The target is an actinomycete protein of the Asp23 family, with a function related to the cell envelope, and the sequence here may be a single domain of it. Its binding site combines an exposed strand, a largely hydrophobic helical surface and a loop with both acidic and nonpolar residues.

Target sequence: MTPRSELTRSLLSVLDGIPGLRPASPAPSPVGGGVPWNLDALAVGIDDDLVEIRVVALALPLPPLLRAAEAALSTALEGTRWNDARLRLVVTDVDDGALAPRSRE

Starting design, an 87-residue minibinder: EEIVVRDPLRLLEVGLQFLEKSGERGPAPELLRRFLEEQIELTKAGRGENFAEDFRESMRRIRAIAPEPSRSIRRIFQLLEVLAFAQ

Here is the predicted structure of the unmutated complex.
């Protein structure tokens, strides 16, 4: 496994630990036959000086989720060749479920 | 480190559509609707750089006439917070 692929997996694992966010990737399709984890990797862009992670918001409010995500993702860059790269976290959409009523109490 | 909203116009439009579907009437939802419409036009014109200040003022004005805003209005405030945060 390449260092870039290892970083991608690490970044996706961090994101999985934040239940209010998901990778901004196409939904898996049984008809399409794609591997779901490969599609999530499309939400991660890794260049020499920029690591960009694209997300969809599943819950509100977002600022604490984004702050936590930024901190955890930044930690995942430490000790890699991307330690000095810029981290960009992109909110691509807000899921309709984030706006829906939850409790009537 | 940088947090970006890729399409602020879409989020404003989602907020406006949610408000319209709520069916709420009165001075508080009317102020919010006008704010959203104004910010949509500013954003289309590339003049949305003051969103955070405009949003805080809009919230202040709405809470002055409705100190406990409806759930729909509160959800829209929460949606819009990310635009002010990312700015």
């Amino acid at each position: 496994m390449t260092p870039r692929s290892e970083l991608t997996r690490s970044l996706l694992s961090v994101l999985d630990g934040i239940p209010g966010l998901r990778p901004a990737s196409p939904a898996p399709s049984p008809v399409g036959g794609g591997v779901p984890w490969n599609l999530d990797a499309l939400a991660v862009g890794i260049d020499d000086d920029l690591v960009e992670i694209r997300v969809v918001a599943l819950a509100l409010p977002l600022p604490p989720l984004l702050r936590a995500a930024e901190a955890a993702l930044s930690t995942a860059l430490e000790g890699t060749r991307w330690n000095d790269a810029r981290l960009r976290l992109v909110v691509t959409d807000v899921d309709d479920g984030a706006l829906a009523p939850r409790s009537r109490e | 480190e940088e947090i970006v909203v890729r399409d602020p116009l879409r989020l404003l439009e989602v907020g406006l559509q949610f408000l319209e579907k709520s069916g709420e009437r009165g001075p508080a939802p009317e102020l919010l609707r006008r704010f959203l419409e104004e910010q949509i036009e500013l954003t289309k014109a590339g003049r949305g750089e003051n969103f955070a200040e405009d949003f805080r003022e809009s919230m202040r004005r709405i809470r002055a006439i409705a100190p406990e805003p409806s759930r729909s209005i509160r959800r829209i405030f929460q949606l819009l917070e990310v635009l002010a945060f990312a700015q």

All structures and outcomes here come from computed models of the complex, and none is measured.

The binder's first strand pairs with target Leu87, Leu89 and Val91, while its first and fourth helices cover the neighbouring surface. Each variant edits the current lead, the best binder so far, beginning with the starting design.

Q: What happens with p.Arg10Ile and p.Glu81Lys?

A: Predicted binding is far weaker. In the first helix, binder Arg10 forms a salt bridge with target Asp93, which isoleucine cannot do, while binder Glu81 only grazes the target. The variant cannot be placed reliably, and either edit could be responsible.

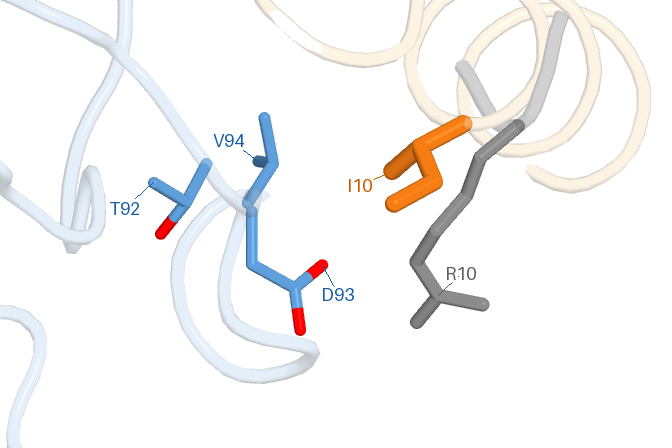
The p.Arg10Ile edit, with the old side chain gray, the new one orange, and target Thr92, Asp93 and Val94 blue. Each close-up shows one of several predicted models, with close polar atoms joined by dashes; the description keeps to bonds found in a majority of the models.

Q: How does p.Leu79Ala fare?

A: This variant is expected to be a far weaker binder, and its position on the target is uncertain. Binder Leu79, in the fourth helix, rests against target Val94 and Leu99. Alanine probably leaves that hydrophobic space unfilled.

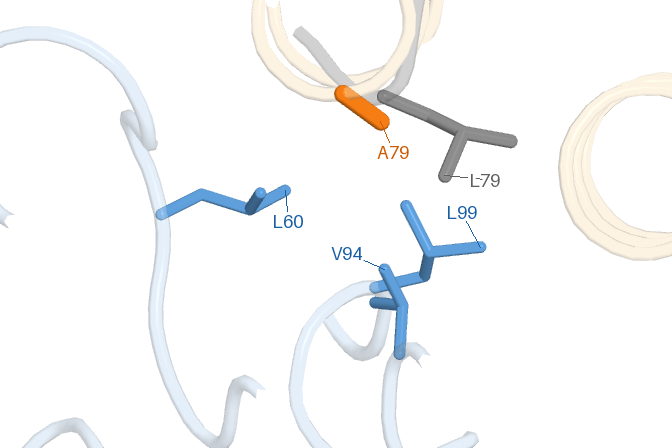
The p.Leu79Ala edit beside target Leu60, Val94 and Leu99.

Q: What about p.Val4Tyr with p.Arg75Tyr?

A: Predicted binding is much weaker. Binder Val4 lies in the paired strand against target Arg88, and binder Arg75 hydrogen-bonds to the backbone of target Ala98 and Leu99. Bulky rings might disturb either spot, but there is no trustworthy model to show which.

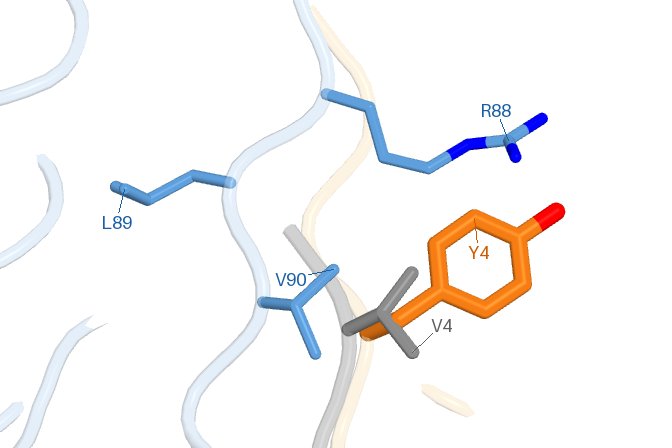
The p.Val4Tyr edit with target Arg88, Leu89 and Val90.

Q: What does p.Val5Arg do?

A: It is expected to make a much weaker binder. Binder Val5 only brushes target Val91, and no dependable complex emerges, so contacts do not explain this. A long, charged side chain may unsettle the binder's own strand.

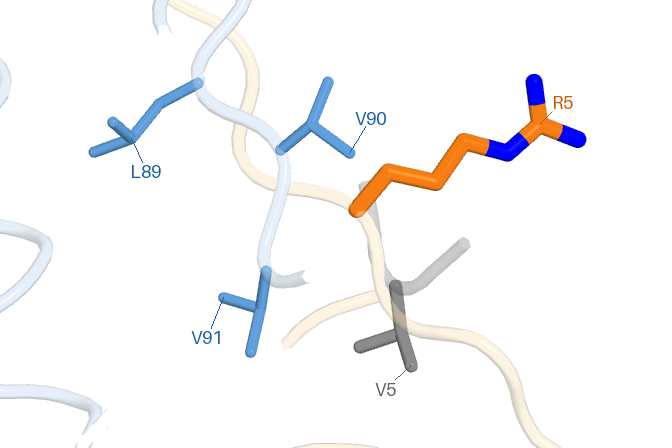
The p.Val5Arg variant laid onto the earlier design's pose, near target Leu89, Val90 and Val91.

Q: And p.Arg6Glu?

A: Predicted binding is stronger, and this variant becomes the current lead. Just past the binder's strand, position 6 keeps its backbone bond to target Val91 and its contact with Thr92, but trades packing against Val90 for a salt bridge with Arg54. A negative charge probably suits that target arginine better than a positive one.

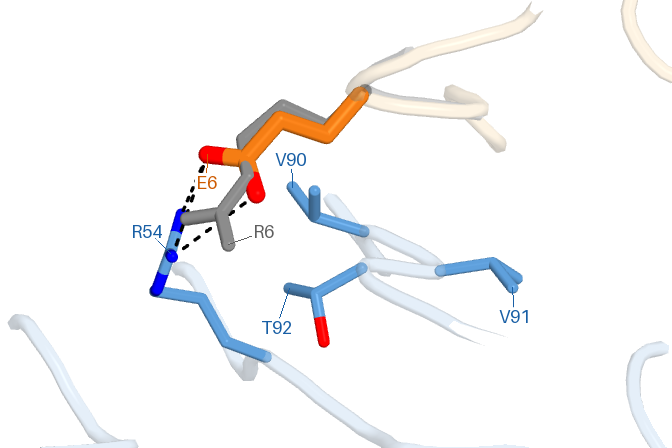
The p.Arg6Glu edit among target Arg54, Val90, Val91 and Thr92.

Q: What follows from p.Leu79Trp?

A: A far weaker binder is expected. Tryptophan still meets target Val94 and Leu99 and also reaches Leu60, Asp95 and Asp96, but binder Arg71 and Gln78 lose target Pro101 and Pro61, respectively. Taken with alanine, this suggests a space sized for leucine.

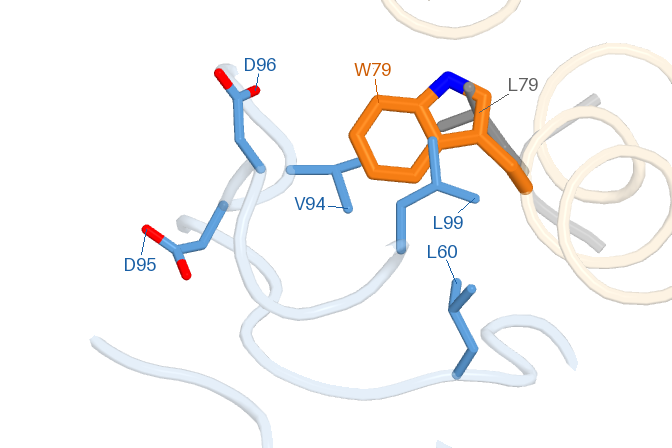
The p.Leu79Trp edit with target Leu60, Val94, Asp95, Asp96 and Leu99.

Q: How do p.Glu1Tyr and p.Ile3Trp fare together?

A: Predicted binding is weaker. Binder position 1 loses its backbone hydrogen bonds to target Glu70 and Leu87 and simply leans on Glu70. Binder Trp3 spreads beyond target Leu66 to Pro63, Arg67 and Leu89. Lost bonds or crowding could outweigh the wider contact.

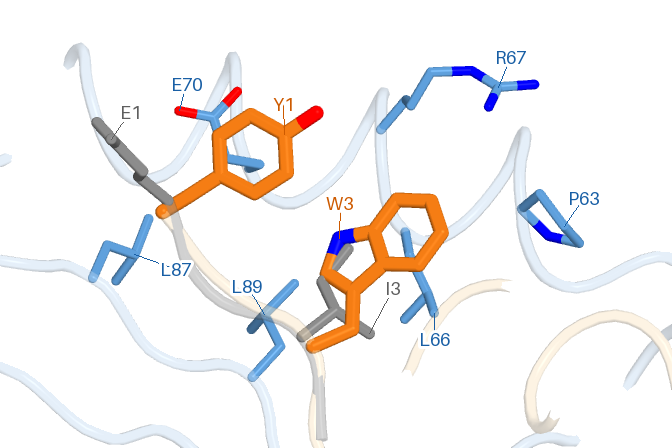
The p.Ile3Trp and p.Glu1Tyr edits near target Pro63, Leu66, Arg67, Glu70, Leu87 and Leu89.

Q: What about p.Val5Leu with p.Phe85Ile?

A: The pair makes predicted binding far weaker. Binder Leu5 now presses on target Val91. Near the end of the binder's fourth helix, Ile85 keeps target Pro63 but gives up Leu66 and Arg67. The two effects cannot be separated here.

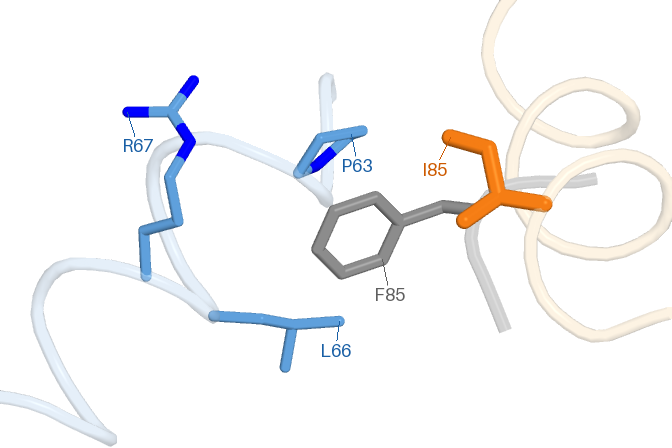
The p.Phe85Ile edit beside target Pro63, Leu66 and Arg67.

Q: What do p.Arg75Tyr and p.Val82Tyr do?

A: This variant is expected to be a weaker binder. Binder position 75 exchanges a hydrogen bond to the backbone of target Ala98 for contact with Leu60 and Pro61. Binder Tyr82 extends from target Leu62 to Pro63 and Leu66. The rings may shift the binder, since its Leu11 also loses target Val94.

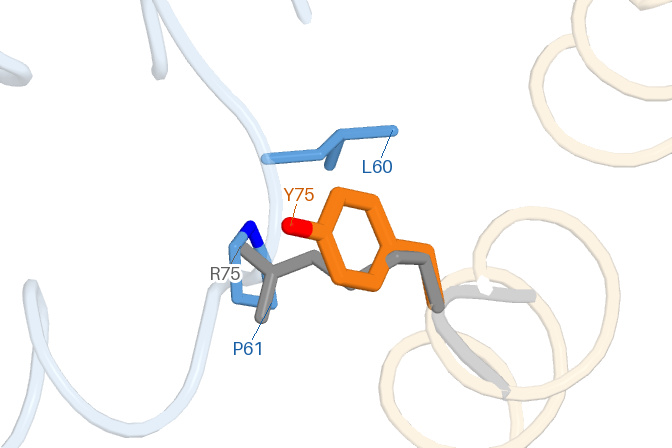
The p.Arg75Tyr edit near target Leu60 and Pro61, with the old binder laid onto the new pose.

Q: And p.Glu1Lys with p.Leu11Met?

A: Predicted binding is about the same. Binder Lys1 loses the backbone bonds to target Glu70 and Leu87, while binder Met11 reaches target Val91 as well as Val94. A loss and a gain may cancel.

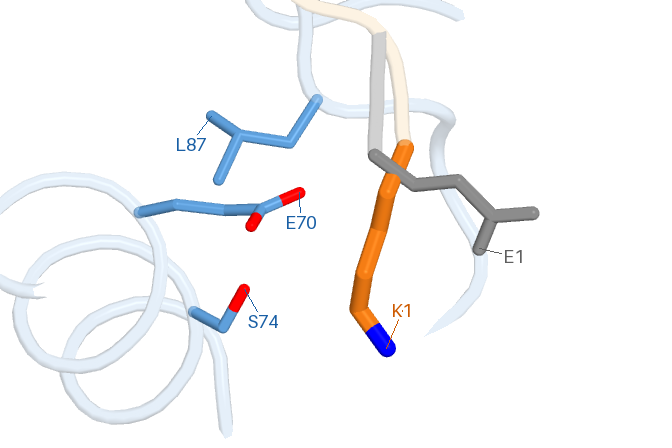
The p.Glu1Lys edit with target Glu70, Ser74 and Leu87.

Q: What happens with p.Glu6Gln and p.Phe85Val?

A: Predicted binding hardly changes. Binder Gln6 replaces the salt bridge to target Arg54 with a hydrogen bond. Binder Val85 retains only target Pro63, while binder Val4 gains target Val90 and binder Glu81 gains Pro63. The phenylalanine ring seems dispensable, so its loss alone is unlikely to explain the isoleucine variant.

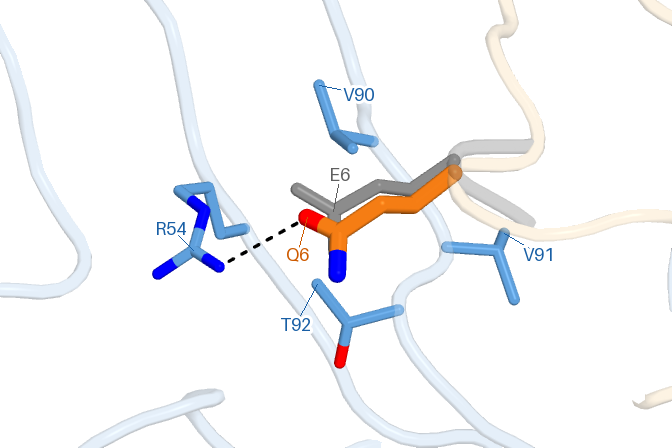
The p.Glu6Gln edit among target Arg54, Val90, Val91 and Thr92.

Q: How about p.Gln78Glu with p.Phe85Val?

A: A stronger binder is expected, and both edits enter the current lead. In the fourth helix, binder Glu78 keeps target Pro61 but loses Leu60. Binder Val85, Val4 and Glu81 behave as in the previous variant. These contacts offer no clear reason for the gain, and neither edit is tested alone.

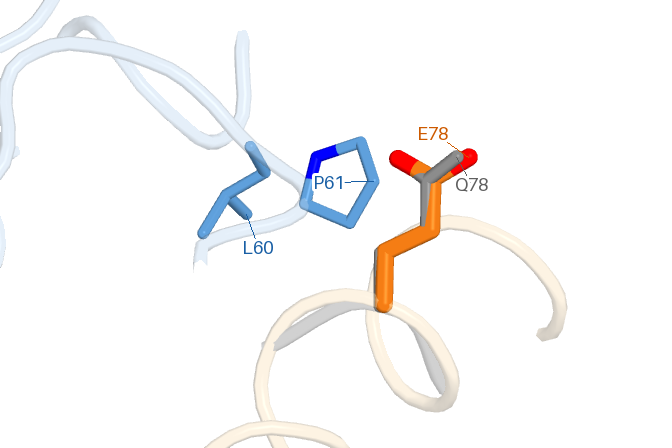
The p.Gln78Glu edit beside target Leu60 and Pro61.

Q: What comes of p.Glu1Arg and p.Phe18Leu?

A: Predicted binding stays roughly level. Binder Arg1 loses the backbone pairing with target Leu87, and binder position 18 switches from target Leu99 to Leu60. Binder Arg10 gains a salt bridge to target Asp96, perhaps offsetting losses such as the bond from binder Arg75 to target Ala98.

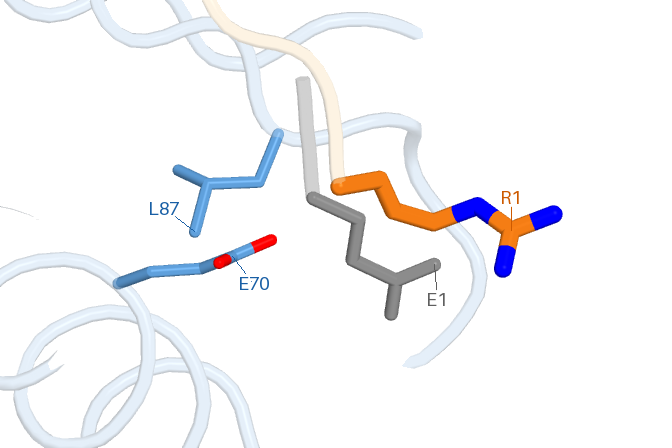
The p.Glu1Arg edit near target Glu70 and Leu87.

Q: And p.Glu1Ser with p.Leu11Phe?

A: Predicted binding is stronger, so the current lead takes both edits. Binder Ser1 hydrogen-bonds to target Glu70, removing an acid from beside an acid. Where leucine met only target Val94, binder Phe11 also covers target Leu62, Val91 and Asp93. Binder Arg10 adds bonds to target Val94 and Asp96. Reduced repulsion, fuller packing or both may help.

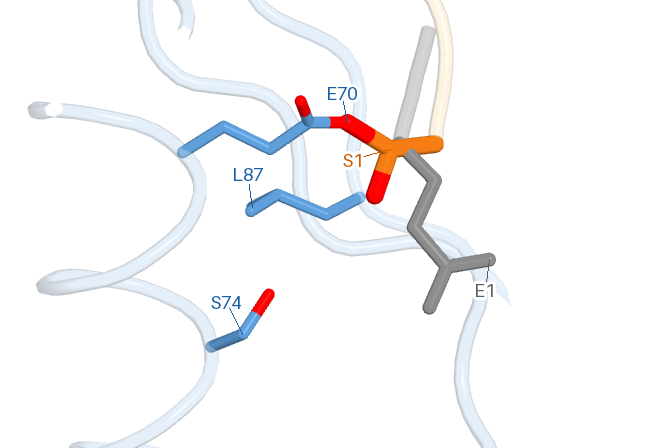
The p.Glu1Ser edit with target Glu70, Ser74 and Leu87.

Q: What do p.Ser1Asp and p.Glu6Phe do?

A: They are expected to give a far weaker binder. Binder Asp1 puts a negative charge next to target Glu70, and binder Phe6 cannot form the salt bridge with target Arg54. Both changes plausibly worsen the charge match.

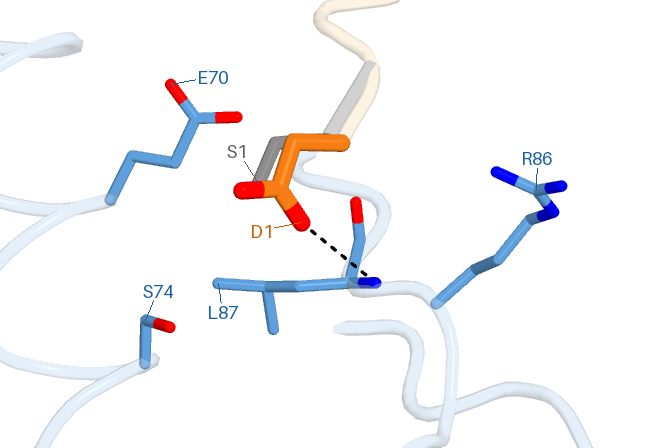
The p.Ser1Asp edit near target Glu70, Ser74, Arg86 and Leu87.

Q: How do p.Arg10Lys and p.Arg75Lys fare?

A: Predicted binding is essentially unchanged. Binder Lys10 keeps the salt bridge to target Asp93 but loses Asp96 and Val94. Binder Lys75 stays against target Leu99, losing the bonds to the Ala98 and Ala100 backbone but also the close approach to positively charged Arg102. The arginines' extra bonds appear optional.

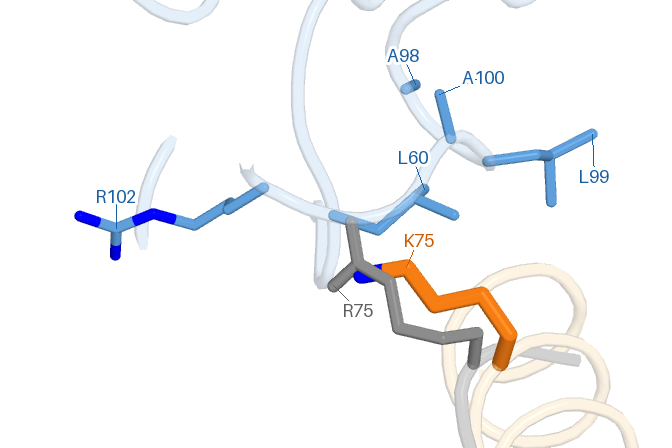
The p.Arg75Lys edit among target Leu60, Ala98, Leu99, Ala100 and Arg102.

Q: What about p.Met59Gln with p.Arg71Tyr?

A: The variant is expected to bind about as well as the current lead. Binder position 59, in the third helix, makes no lasting contact either way. Binder position 71 moves from target Glu105 to Pro101, apparently an even exchange.

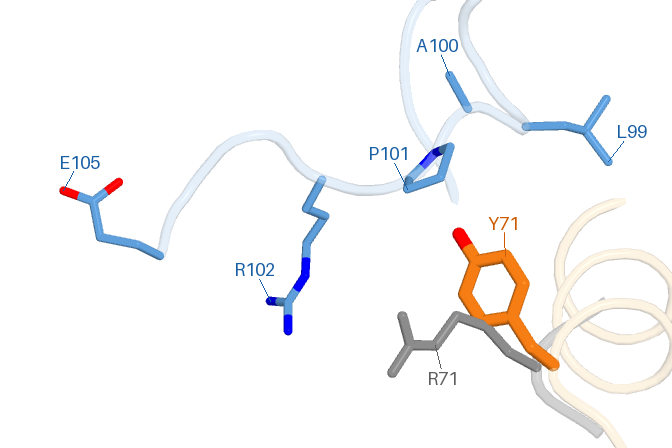
The p.Arg71Tyr edit with target Leu99, Ala100, Pro101, Arg102 and Glu105.

Q: And p.Gly48Ser with p.Arg71Tyr?

A: Predicted binding is again similar. Binder position 48, in a loop, does not consistently engage the target. Binder Tyr71 leaves target Glu105 for Pro101 and hydrogen-bonds to the Leu99 backbone, with no evident benefit.

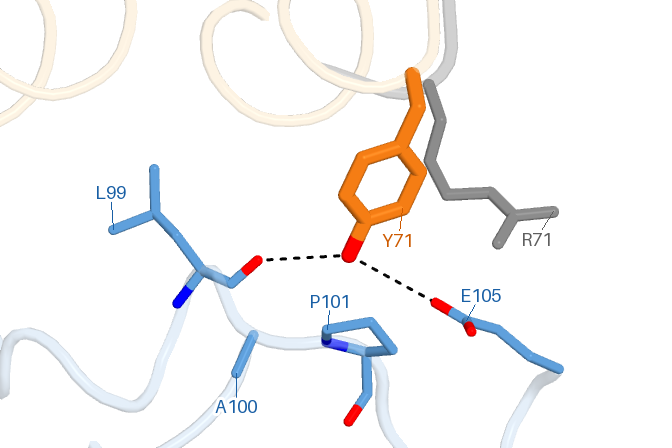
The p.Arg71Tyr edit beside target Leu99, Ala100, Pro101 and Glu105.

The best design overall carries p.Glu1Ser, p.Arg6Glu, p.Leu11Phe, p.Gln78Glu and p.Phe85Val. Its interface is modelled with confidence, and it is expected to be a far stronger binder than the start.

Final sequence: SEIVVEDPLRFLEVGLQFLEKSGERGPAPELLRRFLEEQIELTKAGRGENFAEDFRESMRRIRAIAPEPSRSIRRIFELLEVLAVAQ

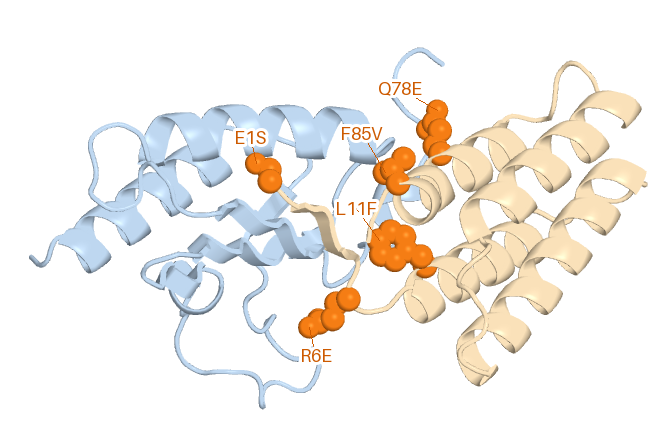
The final complex, with the target pale blue, the binder pale orange and side chains that differ from the start as orange spheres.

The predictions favor a binder whose Glu2, Val4 and Glu6 pair through their backbones with target Leu87, Leu89 and Val91. Binder position 6 does best with a partner for target Arg54, namely glutamate or perhaps glutamine, and a positive side chain at binder position 10 suits target Asp93. Around target Val94, they favor leucine at binder position 79 and phenylalanine at 11, the latter tested only alongside a small, neutral Ser1 facing target Glu70. Binder Glu78 and Val85 are likewise favored as a pair, while arginine or lysine serves at 75 and position 71 tolerates tyrosine.

The predictions argue against arginine at binder position 5 or 6, and against a much smaller or larger side chain at 79. Less certainly, because the edits come in pairs, they discourage an acid at binder position 1, loss of the charge at 10, and aromatic rings at 3, 4, 6, 75 or 82.